Student: How does a binder grip a helical surface where acidic and basic side chains lie among leucines and methionines? That is the problem posed by this DUF465 domain-containing protein from Burkholderiales.

The target sequence is: MDINLNSLSRQLIDLRMEHADLDATIDRLVESMPQQDELLLRRLKKRRLALRDKIQRVERDADPQEPA

The starting minibinder, of 86 residues, is: PSRRGRELAEEAERLKRRLEGVLDSPDAAVQARRLVEELLEAMVRRGALTPEEAEAIREAMDEARHGILSIYVPIFVYLYRKAQRQ

Structure prediction before any mutation:
Amino acid sequence: MDINLNSLSRQLIDLRMEHADLDATIDRLVESMPQQDELLLRRLKKRRLALRDKIQRVERDADPQEPA
Amino acid sequence: PSRRGRELAEEAERLKRRLEGVLDSPDAAVQARRLVEELLEAMVRRGALTPEEAEAIREAMDEARHGILSIYVPIFVYLYRKAQRQ
């Protein structure tokens, strides 16, 4: 039980680090680039949304549920 | 399409192949960052980006404290597609 939770906790830490890096990159682009880079921002924001969804799925999987 | 645009598209295609070849390596993120830098330089040299735009992208990548692969690949794909439309 605890070994599986520790593995999921490491995965969550890594995913949250990735999300933080992407968030910081997006924030800097918003501050420093004009509107013509909206395609880049849209692509990065889509990736950020996908990461958030993945984090939520892993968080649900880490929550104890009915055993098979 | 101009000769300069075709040459940039061909260079971008070669860089894309190199990126695909390093994604399984233990230093994939370092290699991907280098390939983004090479593509930025090629695009500035060929007039597809201004030096200011390239610098803004470099500064944004520098905000990623952990320097992970998932930041560099989407940026490369964006630049690659822009290079293909030249």

Tutor: It has to cover nonpolar surface while accommodating the charges, here using helices 3 and 4 and the loop between them. All structures and outcomes are computational predictions, not measurements. Each candidate is compared with the template, the best design so far.

Student: What does R65E do in the binder's loop?

Tutor: Predicted affinity decreases. Binder Arg65 makes a backbone hydrogen bond to target Asp21, and a glutamate may be repelled there. The candidate has no reliable pose to confirm that.

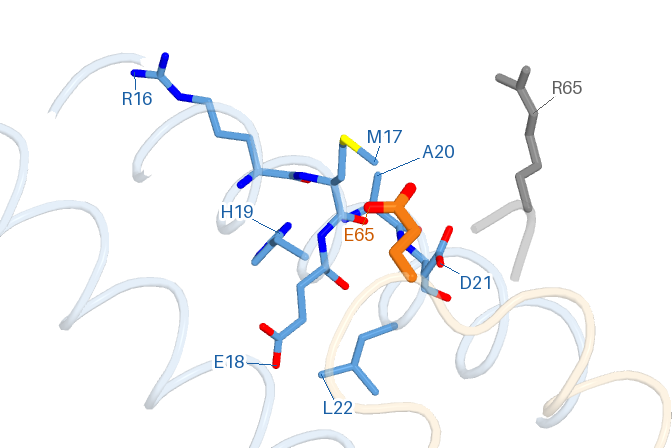
R65E overlaid on the template's pose near target Asp21, with the old side chain gray, the new one orange and target residues blue. Each close-up shows one of several predicted models, with close polar atoms joined by dashes; only those that persist from model to model count as bonds in the text.

Student: And E63D in helix 3 with Y78I in helix 4?

Tutor: This candidate ranks lower. Binder Glu63 forms a salt bridge with target Arg28, while binder Tyr78 hydrogen-bonds to target Asp37 and lies against Leu39 and Leu40. Aspartate has less reach and isoleucine lacks the hydroxyl, but the new pose is uncertain and either substitution could be responsible.

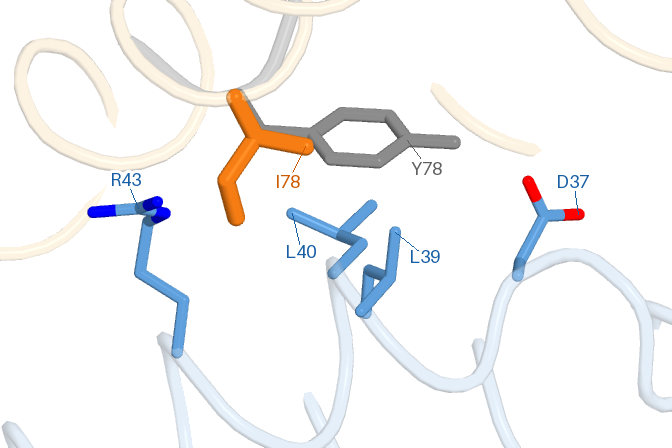
Y78I overlaid on the template's pose beside target Asp37, Leu39 and Leu40.

Student: What about P74D in helix 4?

Tutor: Predicted affinity increases greatly, and this becomes the template. Binder Pro74 rests against target Arg43 and Leu44. Aspartate keeps those contacts and forms salt bridges with target Arg43 and Arg47. Matching this basic patch probably explains the gain, though removing a proline may also help the helix.

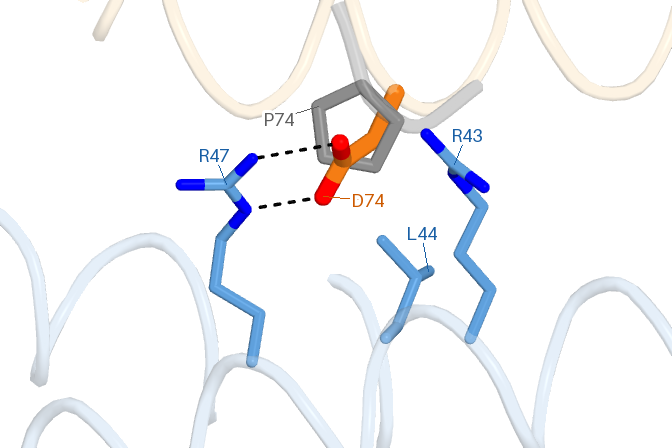
P74D with target Arg43, Leu44 and Arg47.

Student: How do A56L in helix 3 and V77R in helix 4 fare?

Tutor: The candidate is expected to be a far weaker binder. In the template, binder Ala56 touches target Met33, and binder Val77 touches target Arg43. Leucine could crowd the first site and arginine could be repelled at the second, but there is no dependable pose to judge from.

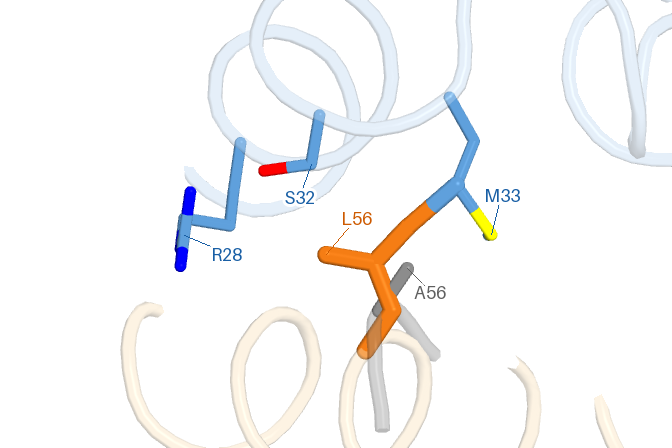
A56L near target Arg28, Ser32 and Met33.

Student: What happens with E63A in helix 3 and R81E in helix 4?

Tutor: The pair is predicted to bind better, and both are carried forward. Binder Arg81 sits near the like charge of target Arg43, whereas glutamate forms a salt bridge with it, although binder Asp74 loses its own bridge there. Binder Ala63 still touches target Ala24 but gives up the bridge to Arg28. The charge reversal plausibly drives the gain, but no candidate isolates it.

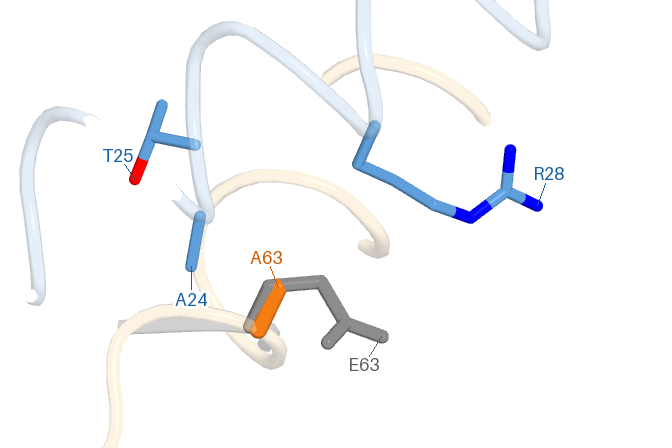
E63A beside target Ala24, Thr25 and Arg28.

Student: And E59L in helix 3 with R65P in the loop?

Tutor: Predicted affinity is about the same, so the template stays. Binder Leu59 keeps contact with target Arg28 without glutamate's salt bridge. Binder Pro65, lacking an amide hydrogen, loses the backbone bond to target Asp21 but still lies against it. New hydrogen bonds from binder His66 and Ser70 may compensate.

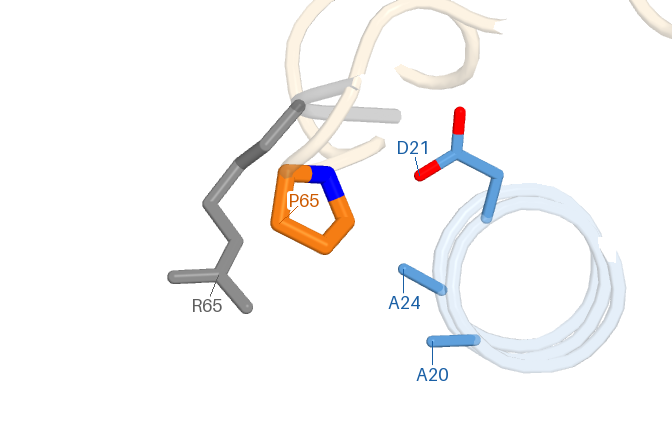
R65P near target Ala20, Asp21 and Ala24.

Student: What do E53W and A60S do in helix 3?

Tutor: Together they rank lower. Binder Trp53 trades target Met33 for Leu29 while staying on Gln36. Binder Ser60 keeps alanine's backbone bond to target Thr25 and its contacts with Arg28 and Leu29. A hydroxyl may be costly in that snug spot, or the bulky tryptophan may fit poorly.

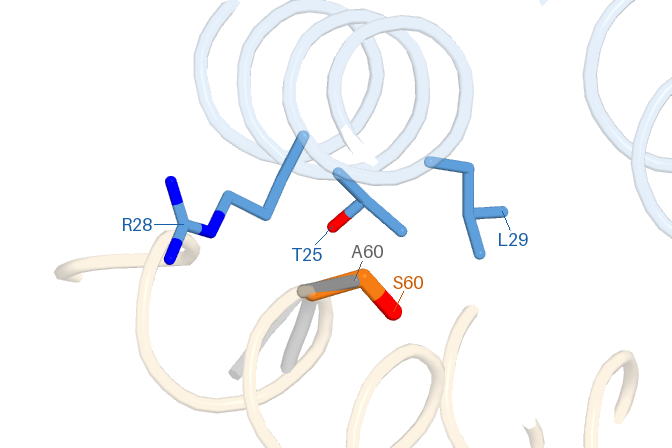
A60S among target Thr25, Arg28 and Leu29.

Student: How about E52G and E53V in the same helix?

Tutor: This candidate is predicted to bind worse. Binder position 52 has no lasting target contact either way, and Val53 keeps target Met33 but loses Gln36. Glycine and valine both suit helices less than glutamate does, so a less stable helix may contribute.

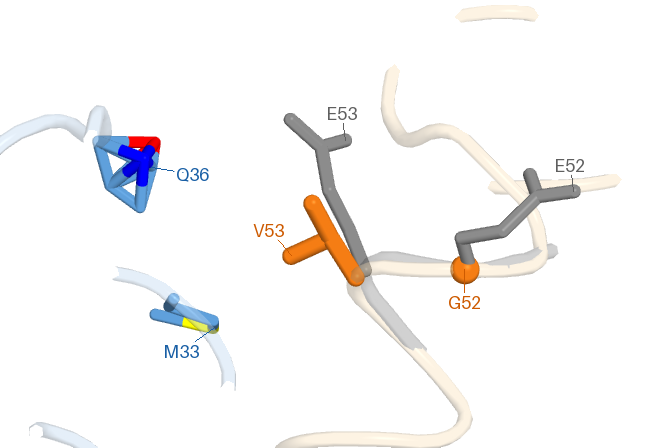
E52G and E53V with target Met33 and Gln36.

Student: What comes of I68K in the loop and I75M in helix 4?

Tutor: The ranking hardly moves, and neither is kept. Binder Ile68 touches target Glu18 and Asp21; lysine adds a salt bridge to Asp14, contact with Met17 and a backbone bond to Asp21. Binder Met75 meets target Leu40, which isoleucine only grazes. Contacts lost by binder Asp74 and Tyr78 may offset these additions.

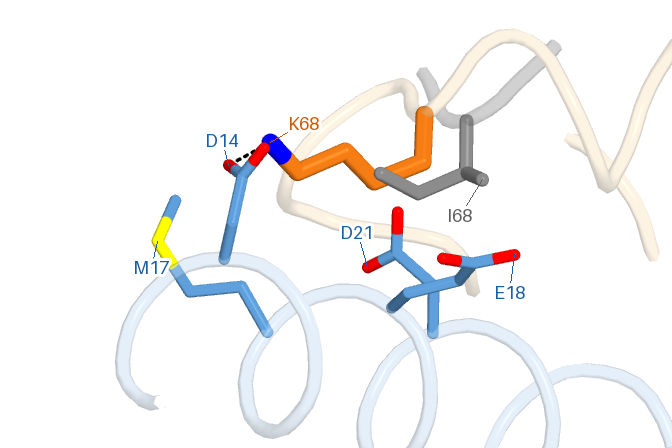
I68K beside target Asp14, Met17, Glu18 and Asp21.

Student: And E59Q alone, in helix 3?

Tutor: Predicted binding is essentially unchanged, so the template stands. The salt bridge from binder Glu59 to target Arg28 becomes a hydrogen bond, suggesting that the charge is dispensable here.

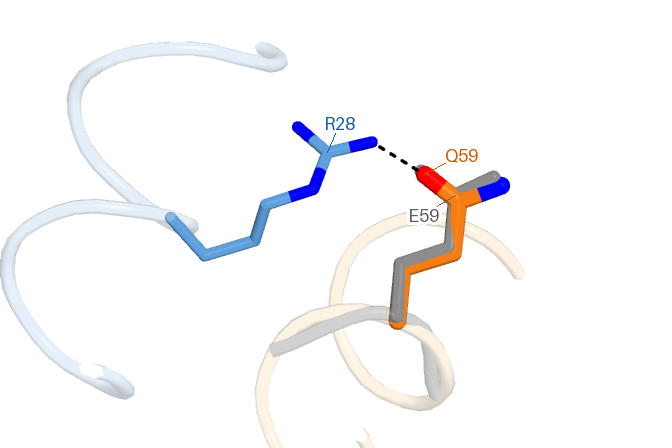
E59Q next to target Arg28.

Student: What about A56V in helix 3 with D74Y in helix 4?

Tutor: Predicted affinity decreases sharply. Binder Val56 touches target Ser32 instead of Met33. Binder Tyr74 lies against target Arg47 without a salt bridge and no longer contacts Arg43 or Leu44. Losing the carboxylate is a likely cause, though valine may contribute.

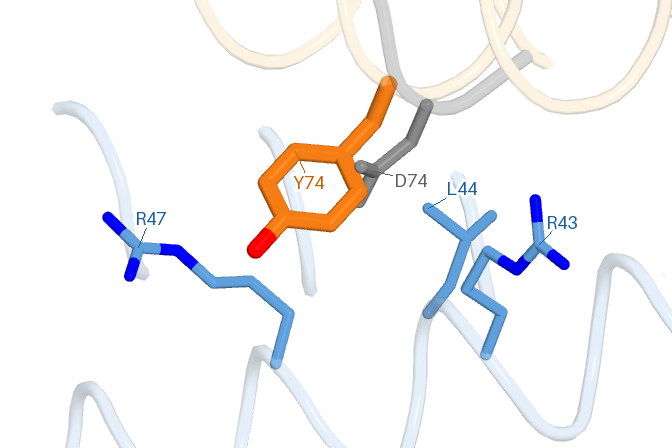
D74Y with target Arg43, Leu44 and Arg47.

Student: How does A63I fare in helix 3?

Tutor: It is expected to make a weaker binder. Binder Ala63 touches target Ala24, and isoleucine reaches Arg28 as well. The contacts do not explain the decline, and touching more of the target is evidently no guarantee of a gain.

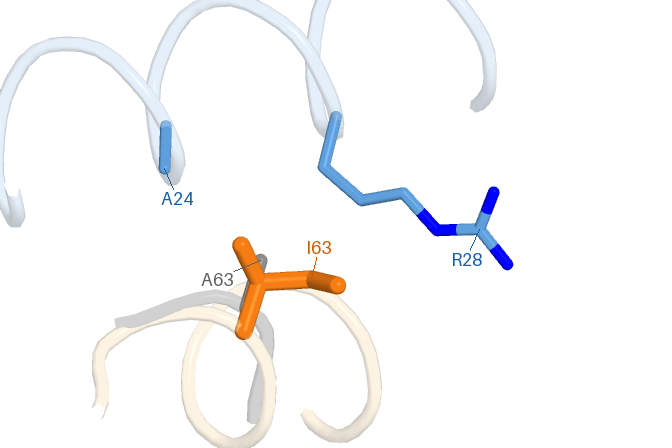
A63I beside target Ala24 and Arg28.

Student: What does D74T do by itself in helix 4?

Tutor: It ranks far lower, and cannot be placed reliably on the target. Threonine cannot replace the salt bridge from binder Asp74 to target Arg47. Since proline, also neutral, ranks far below aspartate too, the negative charge seems to matter beyond simply removing proline.

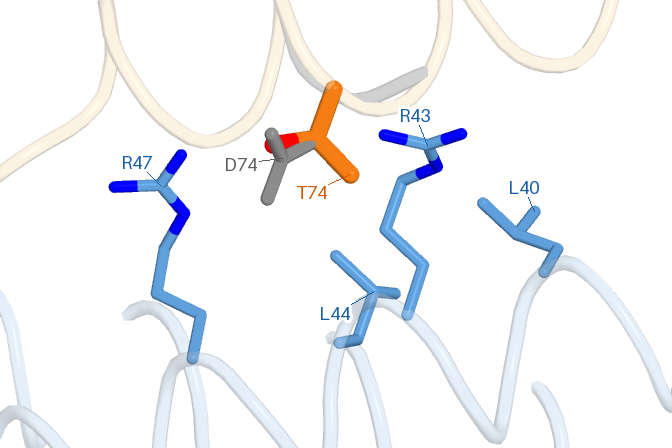
D74T overlaid on the template's pose near target Arg43, Leu44 and Arg47.

Student: And D74T with I71V in the same helix?

Tutor: This pair is predicted to bind far worse, again with an uncertain pose. Binder Ile71 nestles against target Asp21, Leu22 and Thr25, and valine would offer less surface. D74T alone already causes a large drop, so valine's effect is unclear.

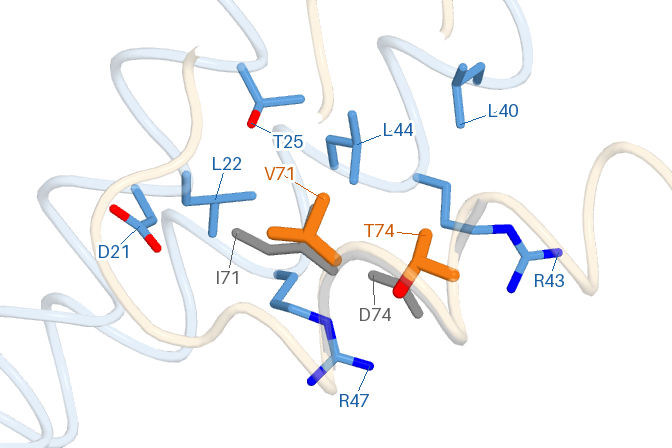
I71V and D74T overlaid on the template's pose near target Leu22, Thr25, Arg43 and Arg47.

Student: What happens with A56L and A60L in helix 3?

Tutor: Predicted affinity decreases. Binder Leu56 meets target Ser32 instead of Met33. Binder Leu60 stays against target Thr25, Arg28 and Leu29, but binder Glu59 no longer packs against that arginine. The larger side chains may hinder the close approach that alanines allow, though their effects cannot be separated.

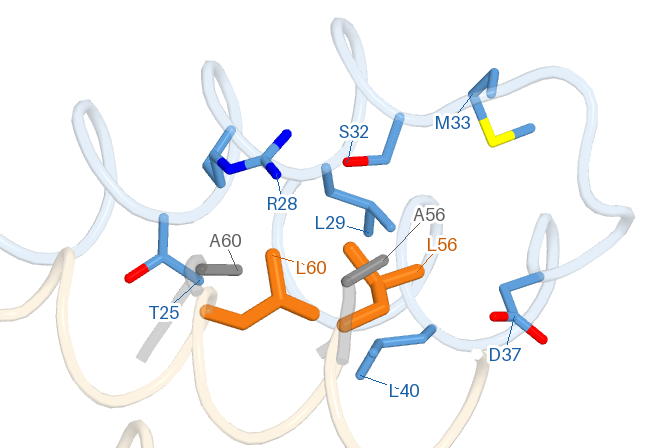
A56L and A60L with target Thr25, Arg28, Leu29, Ser32 and Met33.

Student: How about E53M in helix 3 and I68Y in the loop?

Tutor: This candidate is expected to be a stronger binder and becomes the template. Binder Tyr68 keeps the contacts with target Glu18 and Asp21, extends over Met17 and Asp14, and hydrogen-bonds to Asp14's side chain and backbone. Binder Met53 loses target Gln36 but gives Met33 a nonpolar partner. Either could account for the gain, which comes despite binder Glu59 losing its salt bridge.

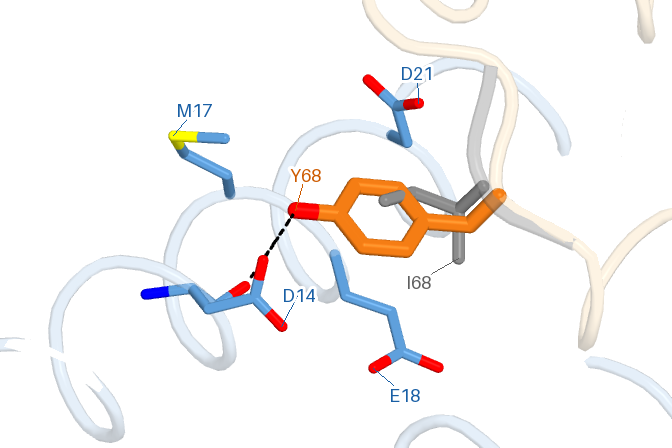
I68Y beside target Asp14, Met17, Glu18 and Asp21.

Student: What do I71E and E81D do in helix 4?

Tutor: The pair ranks lower. Binder Glu71 hydrogen-bonds to target Thr25, but replaces a nonpolar partner for Leu22 and brings negative charge close to Asp21. Binder Asp81 preserves the bridge to target Arg43, so I71E is the likelier cause, although it is not isolated.

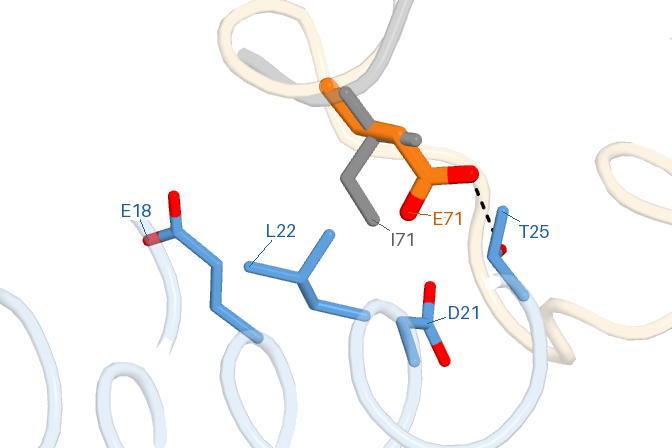
I71E among target Glu18, Asp21, Leu22 and Thr25.

Student: And E59Q in helix 3 of this template?

Tutor: Predicted affinity holds about level, and the substitution is not kept. Binder Glu59 now only brushes target Arg28 and Ser32. Glutamine settles against that arginine, apparently to little effect.

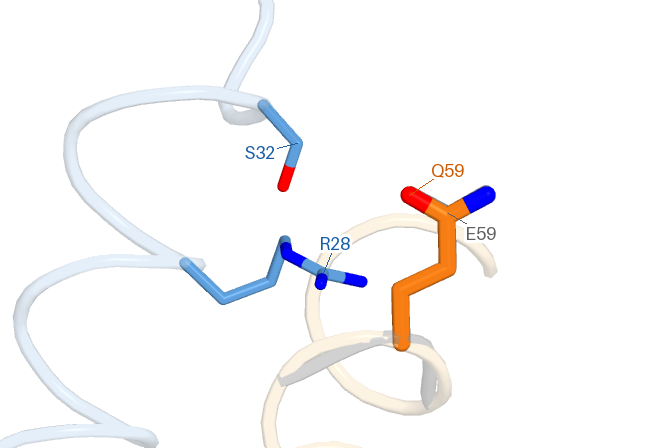
E59Q near target Arg28 and Ser32.

Student: Which design ranks highest overall?

Tutor: The one carrying P74D, E63A, R81E, E53M and I68Y, which is predicted to bind far better than the start and has a confidently modelled interface.

Its sequence is: PSRRGRELAEEAERLKRRLEGVLDSPDAAVQARRLVEELLEAMVRRGALTPEMAEAIREAMDAARHGYLSIYVDIFVYLYEKAQRQ

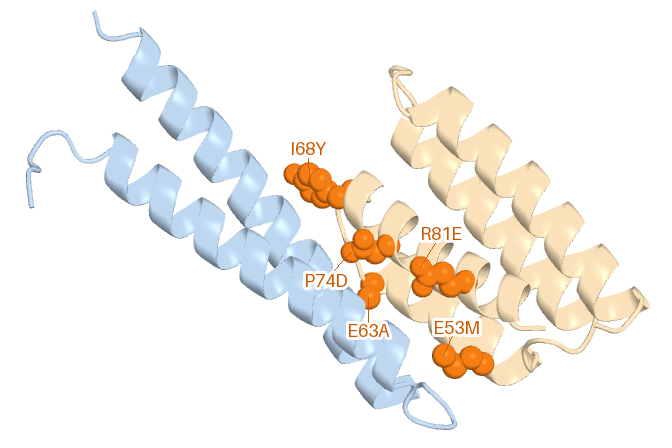
The final complex, with the target pale blue, the binder pale orange and side chains that differ from the start as orange spheres.

Student: So what does this target want from a binder?

Tutor: The predictions favor acidic side chains on helix 4 facing target Arg43 and Arg47. Binder Asp74 has the clearest support, while Glu81 is favored as part of a pair. Nonpolar contacts run alongside: binder Ile71 on target Leu22, and binder Ile57 and Tyr78 on target Leu40, with the tyrosine also bonding to target Asp37.

The binder's loop, at positions 65 to 67, holds target Asp21 through hydrogen bonds. Binder Tyr68 and Met53, favored together, reach target Asp14 and Met33 at opposite ends of the site. On helix 3 the predictions favor alanine at 56, 60 and 63, while 59 tolerates losing its charge.

They disfavor a neutral residue at binder position 74, glutamate at 65 and isoleucine at 63. Less certainly, since the evidence comes from pairs, they also disfavor glutamate at 71, arginine at 77 and added bulk at 56 or 60.